Nanobody variants against peptide-methionine (R)-S-oxide reductase

The target was peptide-methionine (R)-S-oxide reductase from Astrocoeniina.

Target sequence: MKFCCDYFLLFIVLTVKRFLMGSEATKTEQEPYKVEFSEQELRERLTPQQYRVTQEKGTERAFTGELVNNKKAGVYRCVVCGKELFLSDTKFDSGSGWPSFWDTPTDGTVRKITDTSHFMTRTEVTCADCGAHLGHVFDDGPRPTGQRYCINSASLKFDPSKGKHD

Starting nanobody, numbered sequentially rather than by an antibody scheme: QVQLQESGGGLVQPGGSLRLSCAASGFTISDYNMYWVRQAPGEGREWVSVILLFRSKTYYADSVKGRFTIARDNVKNTLYLLMDSLKSDDTAVYYCAAGRPGVVDLDQFDHWGQGTQVTVSS

A model of the two together, with the target as the first chain:
Amino acid sequence: MKFCCDYFLLFIVLTVKRFLMGSEATKTEQEPYKVEFSEQELRERLTPQQYRVTQEKGTERAFTGELVNNKKAGVYRCVVCGKELFLSDTKFDSGSGWPSFWDTPTDGTVRKITDTSHFMTRTEVTCADCGAHLGHVFDDGPRPTGQRYCINSASLKFDPSKGKHD
Amino acid sequence: QVQLQESGGGLVQPGGSLRLSCAASGFTISDYNMYWVRQAPGEGREWVSVILLFRSKTYYADSVKGRFTIARDNVKNTLYLLMDSLKSDDTAVYYCAAGRPGVVDLDQFDHWGQGTQVTVSS
């Protein structure tokens, strides 16, 4: 069974503030994000579902997201900050019920945050610019990378490309 | 009519180089992820390389990384595979193929060429 989304309520508490010592902490969790928005601004422009997913690490229900079955050519952007996160050329049908991609367009597009709980190792992915929760990455993906980025539709805004559909 | 036509194969000594070409007609290669796939005698098809339709990002199988280079010329509608430092294990029929975004299984690629033989032997 593929587990796409994560319920790490305790993990949020442990990220930046507990390990600001600078030496032995998880290096990706200690770096500040490039773009920050106030809670008020985010609550005003994000839908409740977008806020819950991106800011509270929520998971949309499988097979309900707008982008699960999207096959149009285009760019998948962070709904919070507009950063280009995925391109349609790496999107694939994983059968998981969430949008799935086998790579990002460039290194450093997302941050990967490893949870080492003893019975399940999962890797959260966040937008590298603003920290919005996107979903998780797994090692059960297709070639060429073997990776499966399992991403909430509510964390993405699709920007279609007209040059793709001939 | 849609066609992919490979050329440039042949017999070469170990350590040699070849350049494969794949000319496309009836469709635009920049609308597809474009692949090189090879099949050695008695074996299944092996993915070799892909160039993505957006930004031309490239990927290589571990067995060819650092030795092979995939490239595409959108004006000529032609895909290339530059093969350096060839080994006997590279002996195979080489195919080019086109896959729509979303297609990751070899059996489901939209267009295939007929293949060109590459033989690396002393």

All structures and outcomes described here were computed, and none was measured in the laboratory.

1. The substitution D107->E lengthened an acidic side chain in the binder's CDR3 that had no persistent contact with the target. The mutant scored about level with the starting design, which remained the current lead. E107 likewise found no steady partner, which probably explained the indifference. Elsewhere, binder K57 lost a hydrogen bond to the backbone of target P105 at no evident cost.

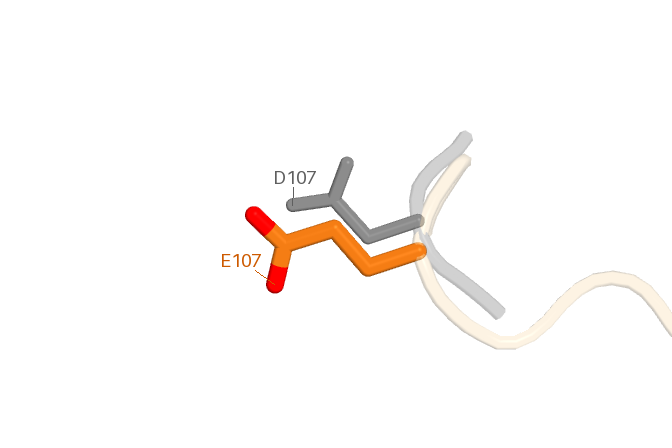
D107->E, with the old side chain in gray and the new one in orange; target residues, blue in close-ups, are too distant to appear. These views use one predicted model apiece and draw its polar contacts as dashes; the text follows the consensus of the predictions, so the two can differ.

2. In CDR2, R55->L replaced an arginine that formed a salt bridge with target E84 and rested against target L87. Predicted affinity decreased, and arginine was retained. Leucine still touched L87 but could not pair with E84, suggesting that the nonpolar contact alone did not make up for the missing charge.

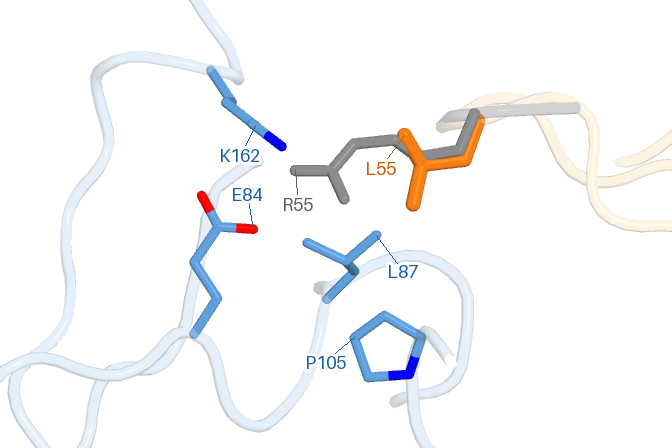
R55->L beside target E84, L87, P105 and K162.

3. Binder L53, also in CDR2, lay against target D89 and K164. The mutant L53->H scored far below the current lead and was set aside. Histidine kept the contact with D89 but no longer met K164. Its rigid, polar ring may have fitted less well than leucine, although the contacts alone did not explain so large an effect.

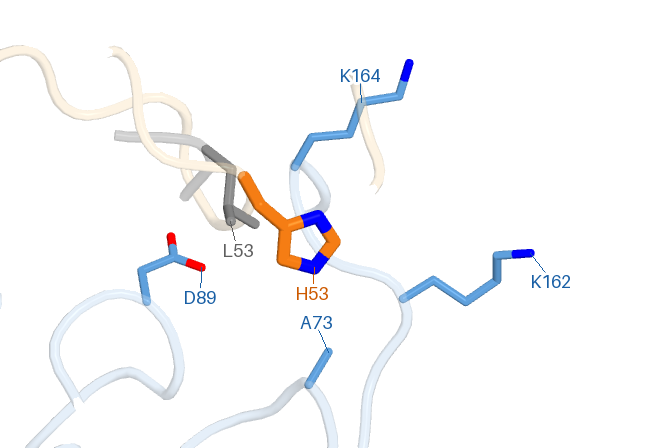
L53->H among target A73, D89, K162 and K164.

4. L52->R put a long, charged side chain in place of a CDR2 leucine that contacted target D89 and W102. The result was a large predicted loss, so leucine stayed. Arginine nevertheless formed salt bridges with target D89 and D103, touched T90 and W102, and hydrogen-bonded to the backbone of T104. The cost of crowding a bulky, charged group into the interface and stripping away its water may have outweighed these interactions.

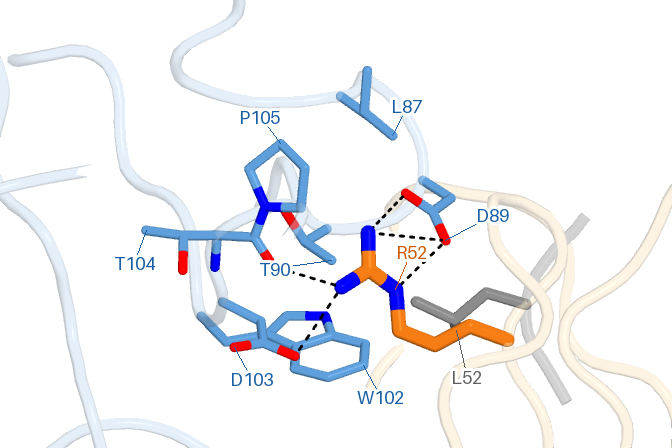
L52->R with nearby target residues, including D89, T90, W102, D103 and T104.

5. The CDR2 residue F54 leaned on target A73, L87 and D89, and its backbone hydrogen-bonded to D89. With F54->H, the nanobody was much less likely to bind, by the model, and the substitution was dropped. The mutant could not be placed reliably on the target, so its contacts were unknown. Histidine preserved an aromatic ring, which pointed to its greater polarity as a possible cause.

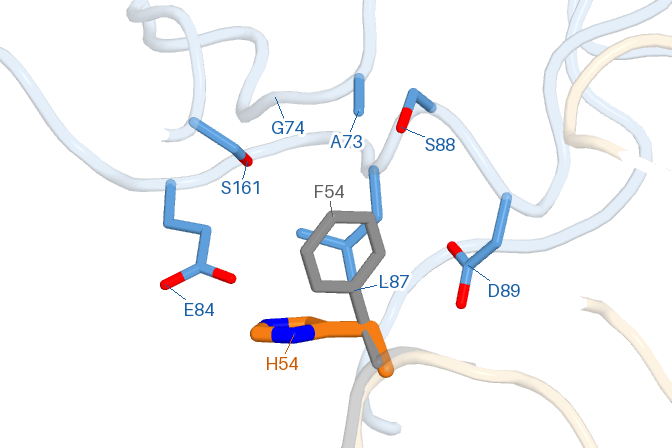
F54->H near target A73, G74, E84, L87, S88 and D89.

6. F54->K exchanged the same ring, seated against target A73, L87 and D89, for a flexible, positively charged chain. Predicted affinity decreased sharply, leaving the current lead unchanged. Again the model gave no trustworthy arrangement of the complex. Despite the nearby acidic D89, the nonpolar surface of A73 and L87 plausibly made this a poor site for a charge.

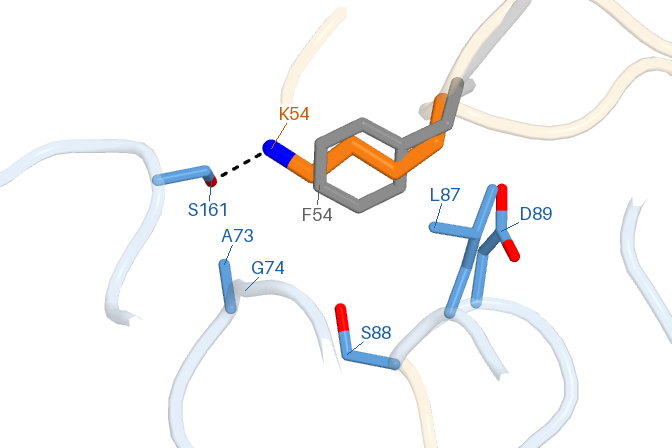
F54->K near target A73, G74, L87, S88, D89 and S161.

7. In CDR3, G102->Y added a large side chain where glycine had made a backbone-to-backbone hydrogen bond with target K91. This brought a predicted gain, and the mutant became the current lead. Tyrosine preserved the bond and also reached target K71. The benefit probably came from laying a broad ring against that lysine, a contact that glycine had no side chain to make.

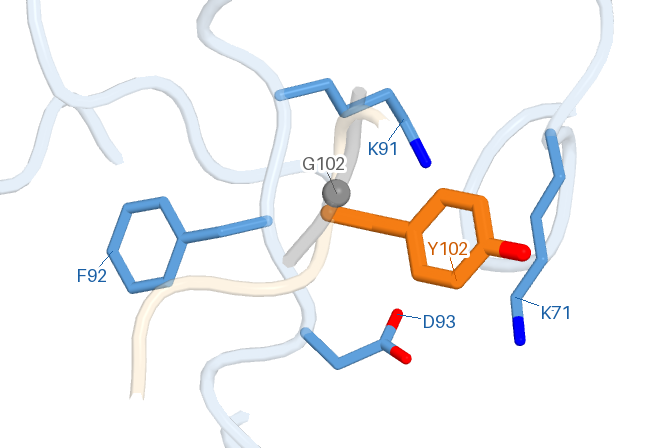
G102->Y alongside target K71, K91, F92 and D93.

8. F54->S shrank a binder residue that, in the current lead, touched target A73, L87, S88, D89, G163 and K164. The mutant scored below the lead and was not kept. Serine maintained the backbone hydrogen bond to D89 and added another bond to that residue, but the ring's packing disappeared. Target K164 also lost its salt bridge with binder D31 and its contact with binder L53. The added hydrogen bond apparently could not replace nonpolar bulk.

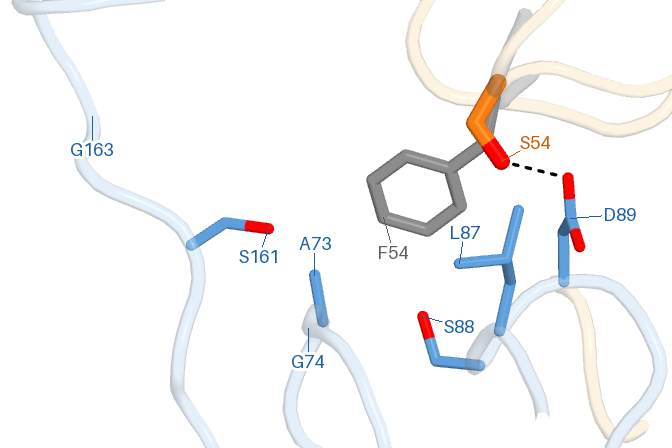
F54->S with surrounding target residues, including A73, L87, S88, D89 and G163.

9. R55->K exchanged one basic residue for another where the binder paired with target E84 and touched target L87 and D166. Predicted affinity was essentially unchanged, and the current lead kept arginine. Lysine held both the salt bridge and the L87 contact, though not the one with D166, while binder F54 gained a contact with target G74. A positive charge within reach of E84 seemed to matter more than which residue supplied it.

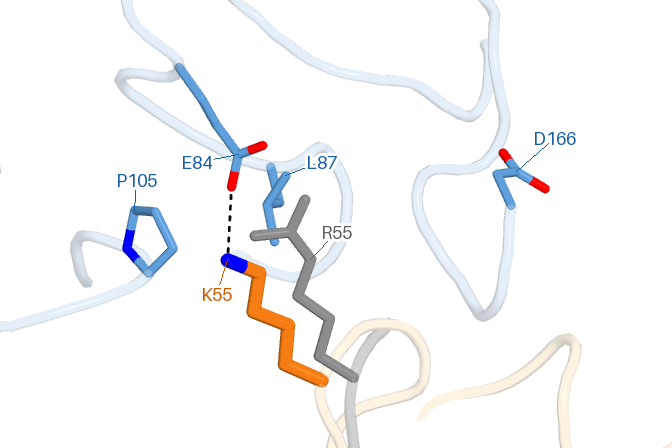
R55->K beside target E84, L87, P105 and D166.

10. One mutant combined N33->S in CDR1, Y59->R in CDR2 and V104->K in CDR3. N33 had hydrogen-bonded to the backbone of target D89, Y59 had lain against target W102 and P144 while bonding to target D103, and V104 had touched target F92 and P142. Together the substitutions caused a large predicted loss, and none was carried forward. No dependable binding geometry emerged. Placing charges against aromatic and proline surfaces was a plausible cause, but no single substitution could be blamed.

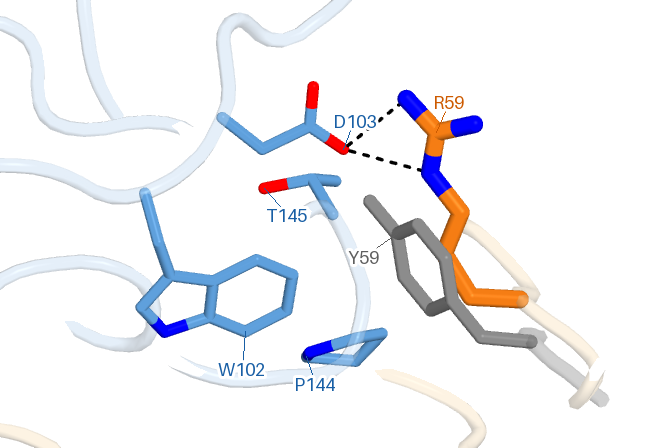
Y59->R with target W102, D103, P144 and T145.

11. R55->N placed a short, neutral amide where the binder's arginine had bridged to target E84 and contacted target L87 and D166. By the model, this mutant was less likely to bind, and it was discarded. Asparagine retained only the L87 contact, and binder D31, L53 and F54 all disengaged from target K164. Alongside the leucine and lysine mutants, this supported a role for the salt bridge to E84.

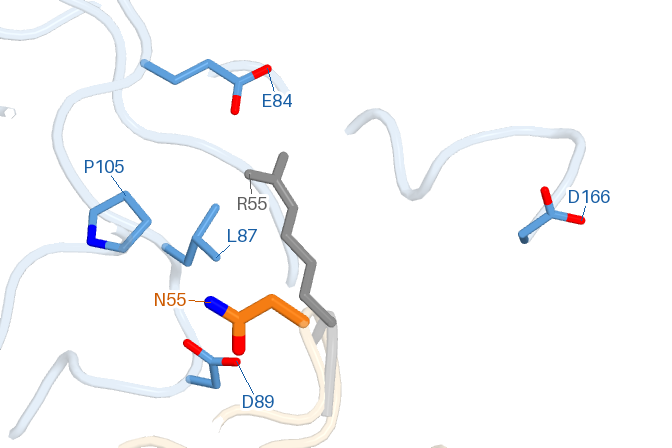
R55->N beside target E84, L87, D89, P105 and D166.

12. The CDR3 proline replaced in P101->Y had rested on target D89. This mutant scored below the current lead, which kept its proline. Tyrosine touched target K71, K91, F92 and D93, and hydrogen-bonded to K91, D93 and the backbone of F92. Binder Y102 newly reached target W102 and R143, whereas binder F54 lost target A73, S88 and K164. The large ring may have shifted the nanobody, adding CDR3 contacts at the expense of the CDR2 fit.

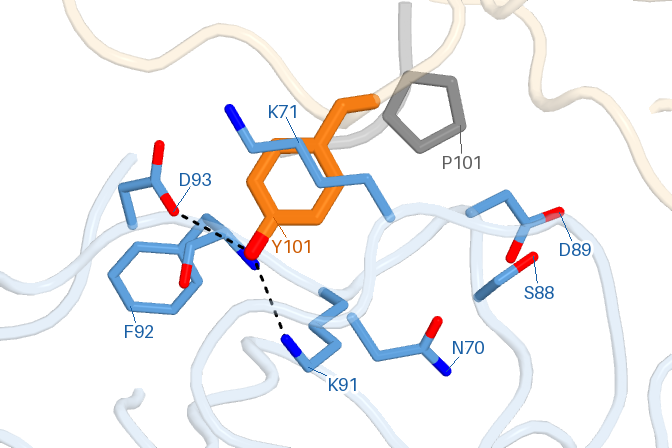
P101->Y among target N70, K71, S88, D89, K91, F92 and D93.

13. Y102->E introduced an acid in place of the binder tyrosine that lay against target K71 and shared a backbone hydrogen bond with target K91. A predicted loss followed, and tyrosine was retained. Glutamate only grazed target K71, K91, F92 and D93, lacked the backbone bond, and formed no salt bridge with either lysine. Opposite charge nearby was apparently a poor replacement for the ring's surface.

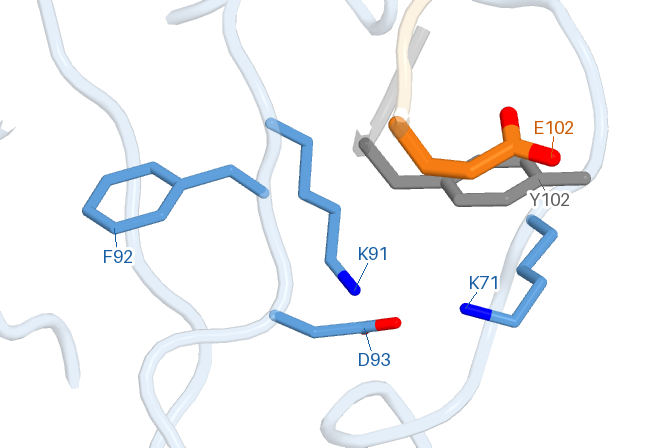
Y102->E alongside target K71, K91, F92 and D93.

14. Y102->W enlarged the aromatic side chain at the same binder position, where tyrosine had touched target K71 and bonded to the backbone of target K91. The model indicated neither gain nor loss, so the current lead stood. Tryptophan kept the K71 contact without the backbone bond, suggesting that either ring could serve and that the bond was dispensable.

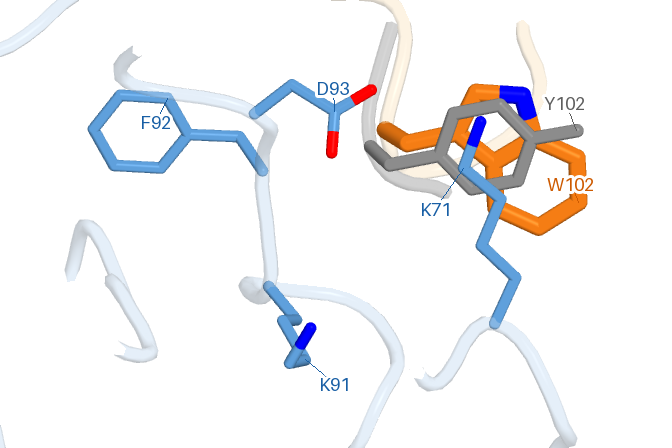
Y102->W alongside target K71, K91, F92 and D93.

15. F54->L substituted a branched aliphatic chain for the binder ring that spanned target A73, L87, S88, D89, G163 and K164. Predicted affinity increased, and this mutant, still carrying Y102, became the current lead. Leucine touched only L87, D89 and G163, and kept the backbone hydrogen bond to D89. Binder L53 lost target K164, and binder Y102 lost its bond to target K91, so the contacts did not explain the gain. Given the histidine, lysine and serine results, the site seemed to prefer a nonpolar residue, with leucine perhaps fitting more easily than phenylalanine.

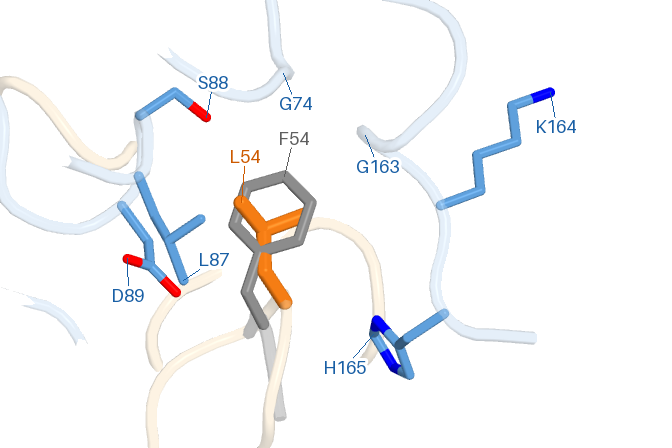
F54->L near target G74, L87, S88, D89, G163, K164 and H165.

16. The CDR3 substitutions P101->L, Y102->G and D107->E were made together. In the current lead, P101 touched target D89, Y102 lay against target K71 and F92, and D107 had no lasting target partner. The mutant scored above the lead and replaced it. L101 contacted target A73, S88 and D89, G102 merely brushed target K91, F92 and D93, and E107 remained unengaged. Leucine may have helped by covering A73 and S88, which binder position 54 no longer touched, and glycine may have given the loop freedom to accommodate it. The individual contributions were not isolated in this background.

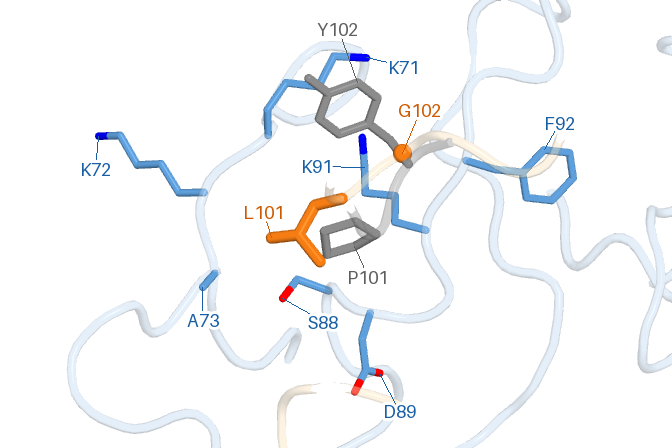
Y102->G and P101->L with target K71, K72, A73, S88, D89, K91 and F92.

Mutant 16 was the best design overall. It scored far above the starting nanobody, and its interface was predicted with confidence. It differed from the start by F54->L, P101->L and D107->E, position 102 having returned to glycine.

Final sequence: QVQLQESGGGLVQPGGSLRLSCAASGFTISDYNMYWVRQAPGEGREWVSVILLLRSKTYYADSVKGRFTIARDNVKNTLYLLMDSLKSDDTAVYYCAAGRLGVVDLEQFDHWGQGTQVTVSS

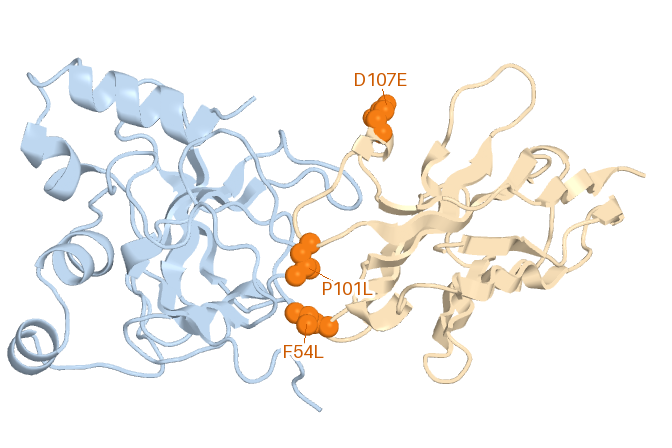
The final complex, with the target in pale blue, the binder in pale orange and the side chains that differ from the start as orange spheres.

Overall, the predictions favored a binder that surrounded target D89 with moderately sized nonpolar side chains, namely leucines at binder positions 52, 53, 54 and 101, while hydrogen-bonding to it through N33 and the backbone of residue 54. They also favored arginine or lysine at position 55, opposite target E84. At binder position 102, an aromatic ring was preferred next to P101, but glycine served in the best design next to L101. The rest of the modelled interface, not tested residue by residue, set binder K57 and Y59 against target D103, binder W47 and Y59 against target P144, and binder V104 against target F92 and P142.

The predictions argued against arginine at binder position 52, histidine at 53, polar or charged residues at 54, neutral residues at 55, tyrosine at 101 beside Y102, glutamate at 102, and the combination of S33, R59 and K104. They tended to favor a suitable nonpolar fit and a retained charge pair over simply adding contacts.